Student: The target is the bacterial UPF0102 protein CEE37_08150: MNPSTRDIGNEAEGQAAQYLQNKGYRIIVRNYRIRFAEIDIIAQKDDVLVFCEVKSSRFSGESHPEIRVGHKKQIKIAKCAQSFLVENRPSFDSCRFDIISVKLVRGETVVEHFENAFWPPDGWDD

The starting design is a 65-residue minibinder: MVTERELRAAFQQYLMAKAQAEAVRNSEDAGSPDVRALLRQLEANEKRLKEEYRRVYRRYEAERR

Predicted starting complex, target first:
């Protein structure tokens, strides 16, 4: 079977998880799902709970991948984060939503971490 | 002007209050009088923080138009 878009995304997610671990984050869970939403990585460092979206780009030489998360996806991620908090009752002092960009540049994997990348809009829980 | 830090704090407070109320609402003891009284307090707090987050978010957005 030929590699799929899912296989490519799974590789990038693994690279993001390894990046976070190397930076001292504890990976709590990957691919946490509810019916209509998923969070790619949930991690924690220093009592900060982090909900991560992983973005990948395969375009060598492209200067400008989109790293924003649209409103609909922000809402889905927020609902998924709420479900995680209810179900798992983690201990934490604060939380945030990050984006991790994984790019291939001249044959090298480049990881960029954008802390506090978005906040769910008002009405996210309606 | 609303800062990103203020927006984060408002969201965090609301999300935590919402999760706390939901956890109690789903508890085995949810029908007892003491738990119902606690839940009313938690739901009032959740509502207040939802309104605060909504106000902060809309202000943050408006200031960056």
């Amino acid at each position: 079977m030929n590699p799929s878009t899912r296989d490519i995304g799974n590789e990038a997610e693994g690279q993001a998880a390894q990046y976070l671990q190397n930076k001292g984050y504890r990976i709590i869970v990957r691919n946490y799902r509810i019916r209509f939403a998923e969070i790619d990585i949930i991690a924690q460092k220093d009592d900060v709970l982090v909900f991560c979206e992983v973005k990948s780009s395969r375009f060598s030489g492209e200067s400008h991948p989109e790293i924003r998360v649209g409103h609909k996806k922000q809402i889905k991620i927020a609902k998924c984060a709420q479900s995680f908090l209810v179900e798992n009752r983690p201990s934490f002092d604060s939380c945030r939503f990050d984006i991790i960009s994984v790019k291939l540049v001249r044959g090298e994997t480049v990881v960029e971490h954008f802390e506090n990348a978005f906040w769910p809009p008002d009405g996210w829980d309606d | 002007m609303v800062t990103e830090r203020e927006l984060r704090a408002a969201f965090q407070q609301y999300l935590m209050a919402k999760a706390q109320a939901e956890a109690v609402r789903n508890s085995e003891d949810a029908g007892s009088p003491d738990v119902r009284a606690l839940l009313r307090q938690l739901e009032a707090n959740e509502k207040r923080l939802k309104e605060e987050y909504r106000r902060v978010y809309r202000r943050y957005e408006a200031e960056r138009r």

Where do they meet?

Tutor: Binder helix 1 lies across target strand residues S94, C95 and F97, helix residues Q82, L85 and V86, and loop residues including F92, W119 and W124. Binder helix 2 faces the target's acidic tail, from P120 to D126. All structures and binding effects here are predictions, with no binder made or tested. Each trial is compared with the reference, the best design so far.

Student: What does F11E do to the starting design?

Tutor: It is expected to reduce affinity sharply. F11, on helix 1, packs against target C95, F97, W119, P120 and W124, whereas the glutamate variant has no reliable pose. Burying a charge among these largely nonpolar residues is probably costly.

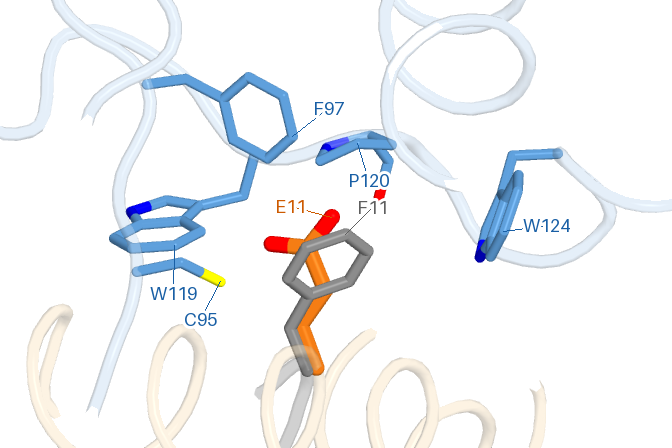
F11E laid onto the earlier pose near target C95, F97, W119, P120 and W124, with the old side chain gray, the new one orange and the target's residues blue. Here and below, any dashes link polar atoms that lie close in one sampled model; some don't hold up in repeat predictions, and the text doesn't count them.

Student: And E4N, at the start of helix 1?

Tutor: Predicted affinity is about the same. E4 makes no consistent contact, and asparagine only grazes target N116 and W119, so there seems little to gain or lose. The reference keeps E4.

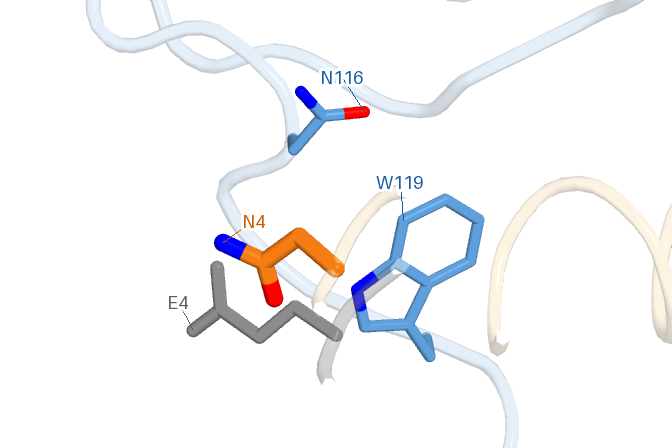
E4N beside target N116 and W119.

Student: What about M16K, farther along that helix?

Tutor: This is also expected to leave affinity unchanged. Methionine rests against target F92. Lysine keeps that packing and adds a hydrogen bond to the F92 backbone, perhaps just offsetting the cost of bringing a charge there. M16 stays.

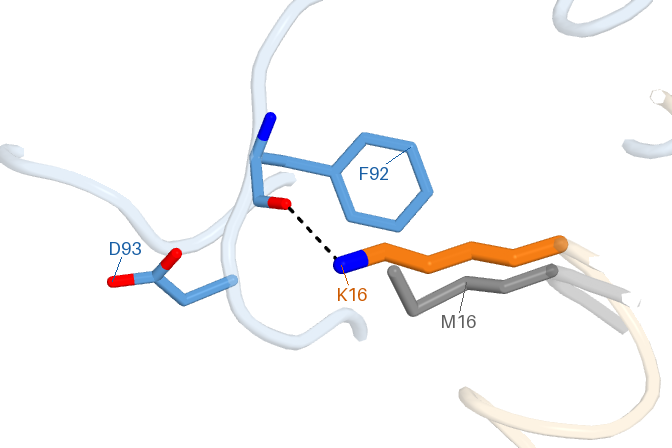
M16K near target F92 and D93.

Student: How does F11W fare?

Tutor: It is expected to reduce affinity. Tryptophan still meets target C95, F97 and P120 but loses phenylalanine's contacts with W119 and W124, and binder R58 stops packing on target D122. The larger ring probably fits the pocket less well, so F11 remains.

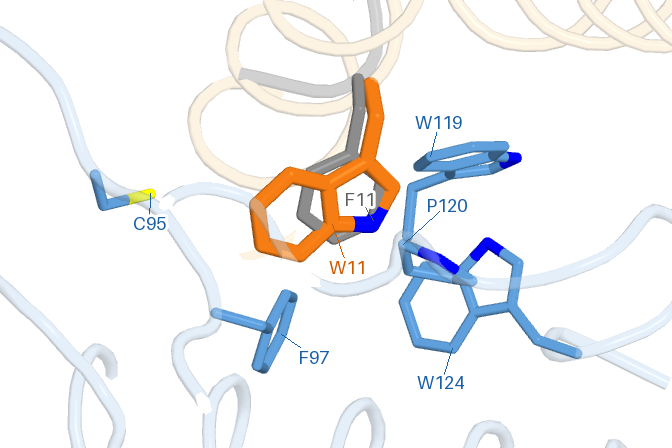
F11W among target C95, F97, W119, P120 and W124.

Student: What happens with L15Q?

Tutor: A large reduction in affinity is expected. Leucine, one helical turn from binder F11, packs against target Q82, L85 and W124. With glutamine, no dependable pose emerges. The two are similar in size, which suggests that this spot needs a nonpolar side chain. L15 is kept.

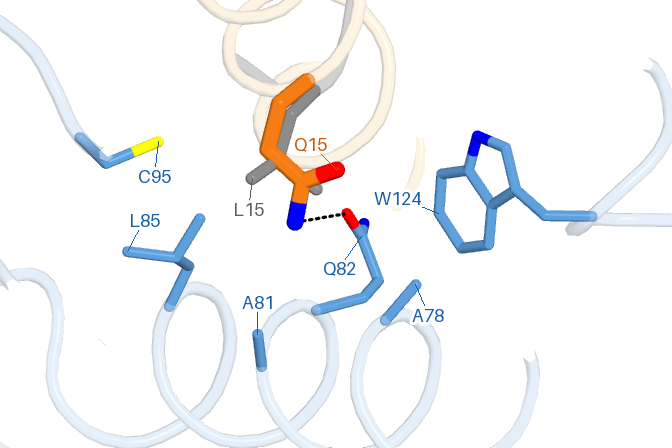
L15Q with target Q82, L85, W124 and their neighbors.

Student: And R8L, also on helix 1?

Tutor: That substitution is expected to reduce affinity. Arginine lies against target W119, while the leucine variant cannot be placed with confidence. Leucine might seem a natural partner for tryptophan, but the position may favor an unbranched stem with a polar tip. The reference is unchanged.

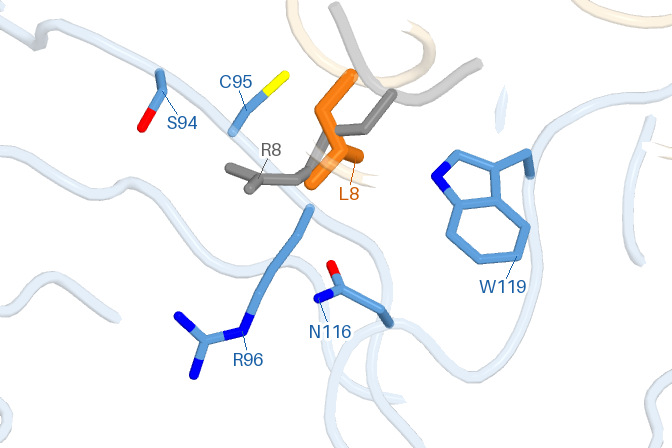
R8L near target S94, C95, R96, N116 and W119.

Student: What does Y14H do?

Tutor: It is expected to enhance affinity, and it enters the reference. Tyrosine, on helix 1, packs on target W124 and D125 and hydrogen-bonds to D125. Histidine still packs on W124 and hydrogen-bonds to both. Binder K50 also gains packing on target D125, and binder Y53 on target D122. The smaller polar ring may let the tail settle closer.

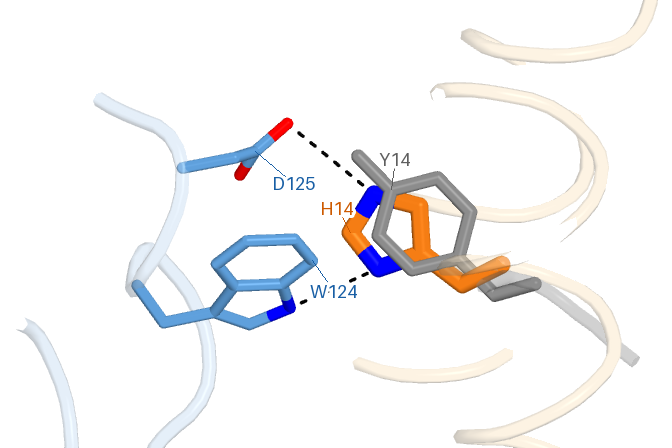
Y14H beside target W124 and D125.

Student: Over on helix 2, what about Y57L?

Tutor: Here the substitution is expected to reduce affinity. Tyrosine covers target P121 and D122, but leucine reaches only P121. Some packing appears around target D93 to C95, yet binder Q12 and H14 lose hydrogen bonds and binder Y53 loses its packing on target D122. A broad ring seems to support the tail better, and Y57 stays.

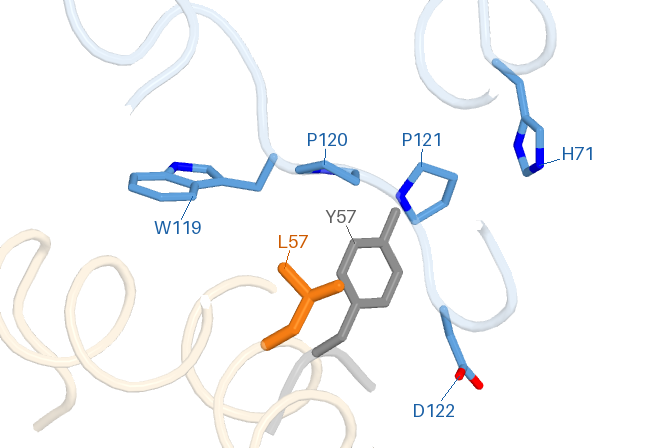
Y57L near target W119, P120, P121 and D122.

Student: What is the outcome for F11K?

Tutor: Predicted affinity falls steeply. Phenylalanine's packing on target F97, W119, P120 and W124 gives way to an uncertain pose. As with glutamate, the pocket seems to reject a charged group, whatever its sign. The variant is set aside.

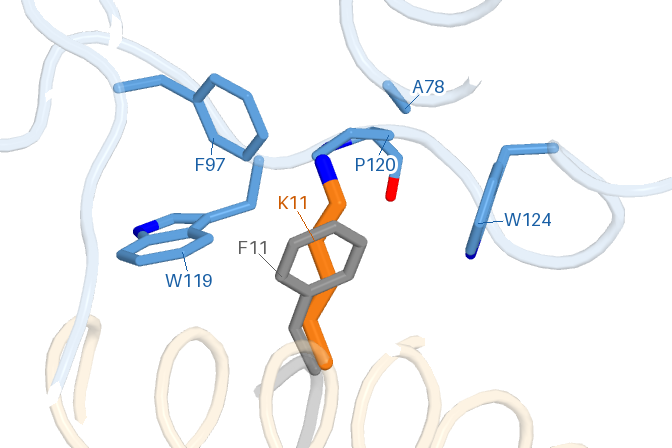
F11K laid onto the earlier pose among target F97, W119, P120 and W124.

Student: And F11Q, which carries no charge?

Tutor: It too is expected to reduce affinity greatly. Glutamine touches target W119 and P120 but loses F97 and W124, and binder L15 comes away from target Q82 and L85. Helix 2 both gains and loses contacts. Charge therefore cannot be the whole problem: the pocket appears to want a nonpolar ring of the right size. F11 is retained.

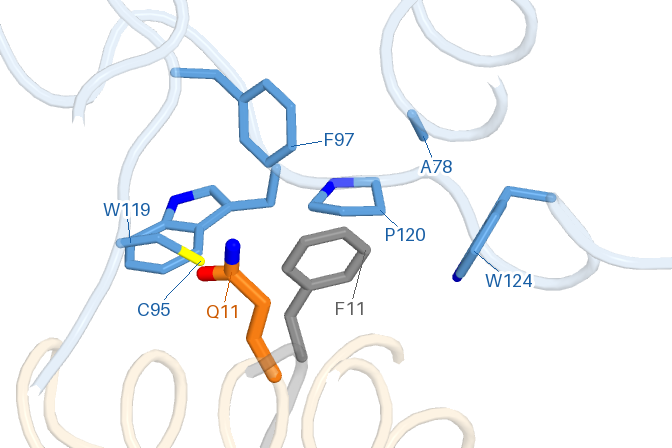
F11Q among target C95, F97, W119, P120 and W124.

Student: How does R8Q compare?

Tutor: An enhancement of affinity is expected, so Q8 joins H14 in the reference. Glutamine keeps arginine's packing on target W119 and adds a hydrogen bond to the backbone of target C95, although binder H14 loses its bond to target D125. The amide seems well placed to pair with the strand, something leucine cannot do.

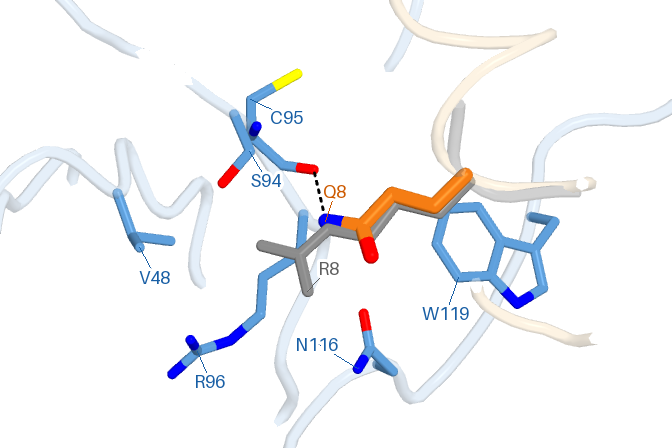
R8Q near target S94, C95 and W119.

Student: What about A23I, toward the far end of helix 1?

Tutor: It is expected to enhance affinity and is carried forward. Alanine hardly reaches target V86 and R89, while isoleucine packs against both. The hydrogen bond from binder H14 to target D125 also returns. The added bulk probably fills a gap, covering the valine and the nonpolar stem of the arginine.

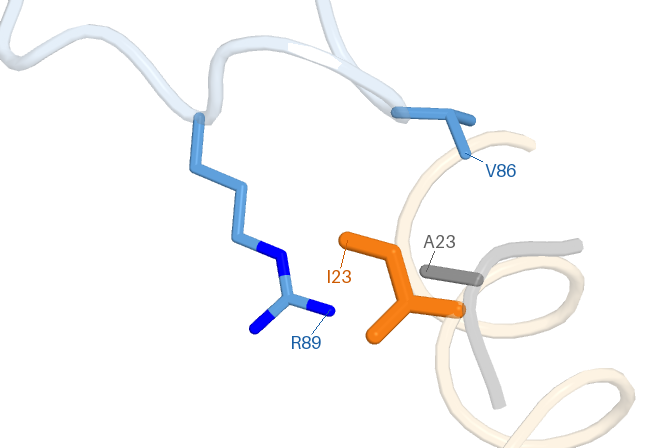
A23I beside target V86 and R89.

Student: And next door, E22D?

Tutor: No real change in affinity is expected. Glutamate packs on target V86, whereas the shorter aspartate hydrogen-bonds to target Q82 instead. Binder K18 also loses its salt bridge with target D125. The gains and losses may cancel, and the reference keeps E22.

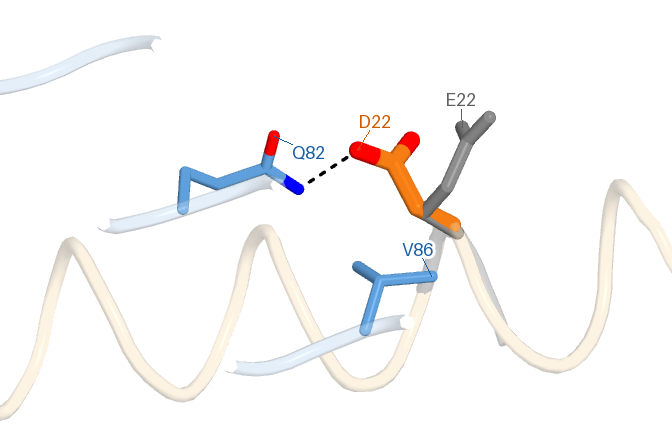
E22D near target Q82 and V86.

Student: What does R54H do on helix 2?

Tutor: It is expected to reduce affinity. Arginine packs on target D122 and forms a salt bridge with it. Histidine keeps the packing but trades the bridge for a hydrogen bond to the backbone of target G123, while binder A19 gains contact with target L85. A short, mostly neutral ring probably suits this acidic stretch less well. R54 remains.

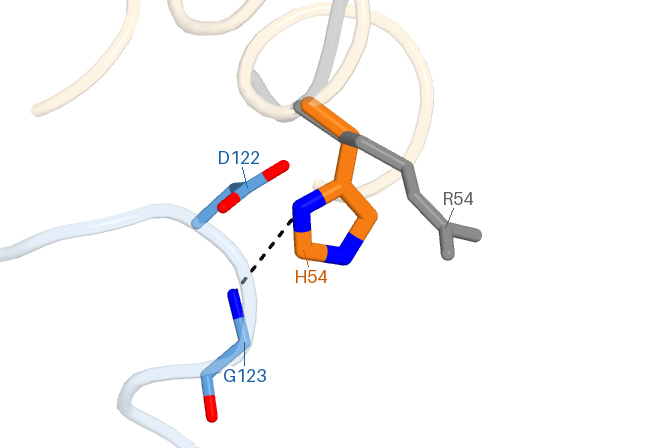
R54H beside target D122 and G123.

Student: And R54K?

Tutor: Expected affinity holds about level, so R54 stays. Lysine packs on target D122 without arginine's salt bridge, and binder H14 gains packing on target D125. Losing that bridge thus does not by itself explain the histidine result. A long, positively charged side chain near the tail may be enough.

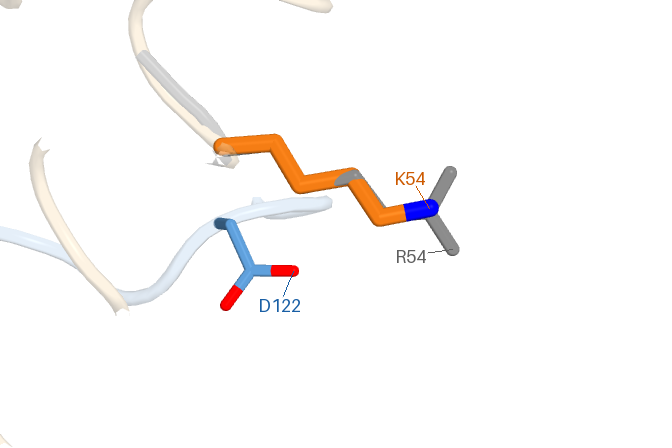
R54K beside target D122.

Student: What follows from Y53A?

Tutor: It is expected to reduce affinity severely. This helix 2 tyrosine hydrogen-bonds to the backbone of target P120 and packs on D122 and W124. Alanine makes no lasting contact, and new packing between binder H14 and target D125 does not compensate. Tyrosine probably braces the tail, though this trial cannot separate the ring's role from the hydroxyl's. Y53 is kept.

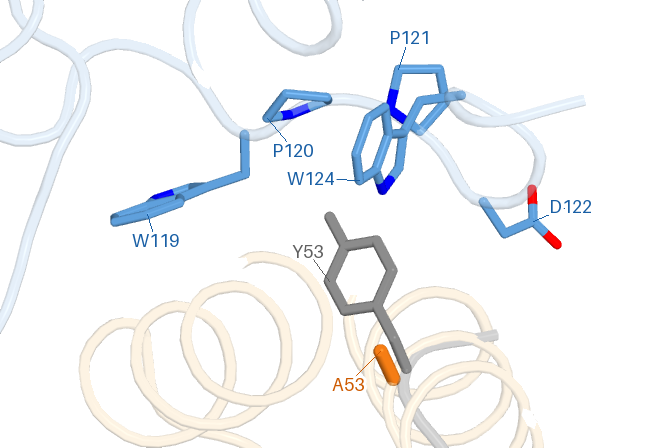
Y53A near target P120, D122 and W124.

Student: Back on helix 1, how does Q12T do?

Tutor: This substitution is expected to enhance affinity, and the reference takes it up. Glutamine hydrogen-bonds to the backbone of target D93 and C95 and packs on S94 and C95. Threonine keeps only the C95 bond and the S94 packing. However, binder Q8 gains a hydrogen bond to target S94, and binder E4 now bonds to and packs on target N116. Binder H14 loses its bond to target D125, while binder E46 no longer sits near that like-charged residue. The shorter side chain may let the helix sit more snugly against the strand.

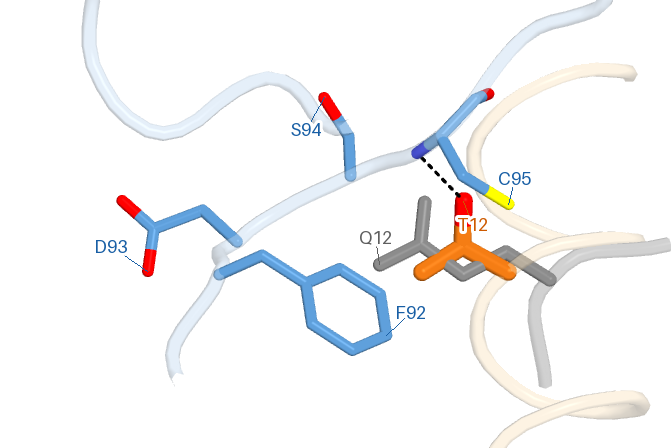
Q12T near target F92, D93, S94 and C95.

Student: What does F11E do in this reference?

Tutor: Once again, a large reduction in affinity is expected. Phenylalanine packs on target C95, F97, W119, P120 and W124, and the glutamate variant finds no trustworthy pose. The surrounding substitutions apparently cannot make up for a charge in this pocket, so F11 stays.

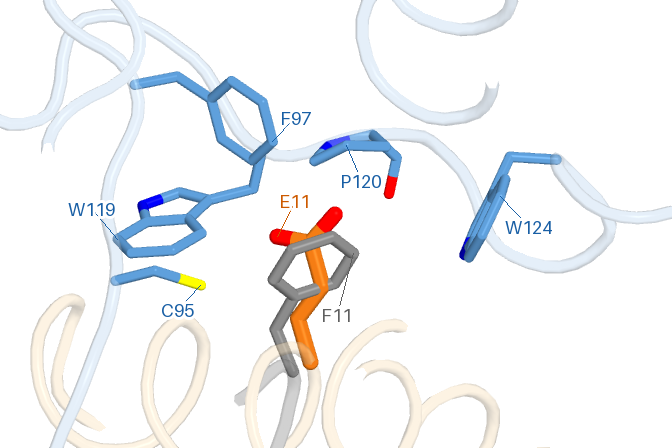
F11E laid onto the reference pose among target C95, F97, W119, P120 and W124.

Student: Which design is best overall?

Tutor: The one carrying R8Q/Q12T/Y14H/A23I: MVTERELQAAFTQHLMAKAQAEIVRNSEDAGSPDVRALLRQLEANEKRLKEEYRRVYRRYEAERR

Its interface is modelled with confidence, and its predicted affinity is far above that of the starting design.

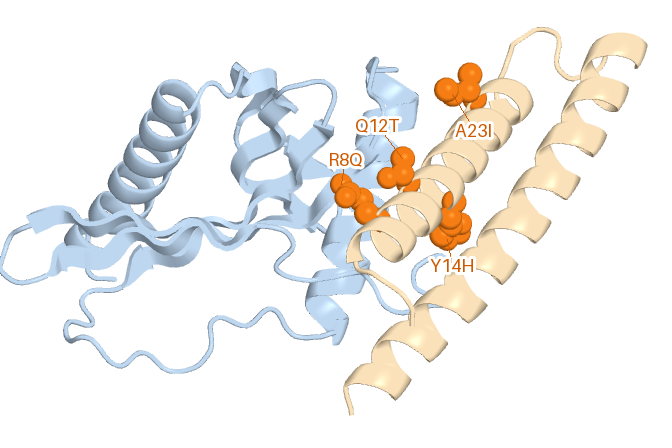
The whole final complex, with the target pale blue, the binder pale orange and the side chains that differ from the start as orange spheres.

Student: So what does this target want from a binder?

Tutor: The predictions favor a nonpolar center, with binder F11 in the pocket lined by target C95, F97, W119, P120 and W124, and binder L15 against target Q82, L85 and W124. Isoleucine at binder position 23 extends the packing to target V86 and R89. Along the target strand at S94 and C95, they favor neutral hydrogen-bonding side chains, glutamine at binder position 8 and threonine at 12.

For the target's tail, they favor binder H14 beside W124, tyrosines at binder positions 53 and 57 over the stretch from P120 to D122, and arginine or lysine at binder position 54 near D122. Binder positions 4, 16 and 22 tolerate the one alternative tried at each, and a new hydrogen bond alone does not guarantee a predicted gain.

They argue against leucine at binder position 8 or 57 and histidine at 54, and against enlarging F11 to tryptophan. Most strongly, they disfavor cutting Y53 back to alanine, putting glutamine in place of L15, or giving position 11 a charged or polar side chain.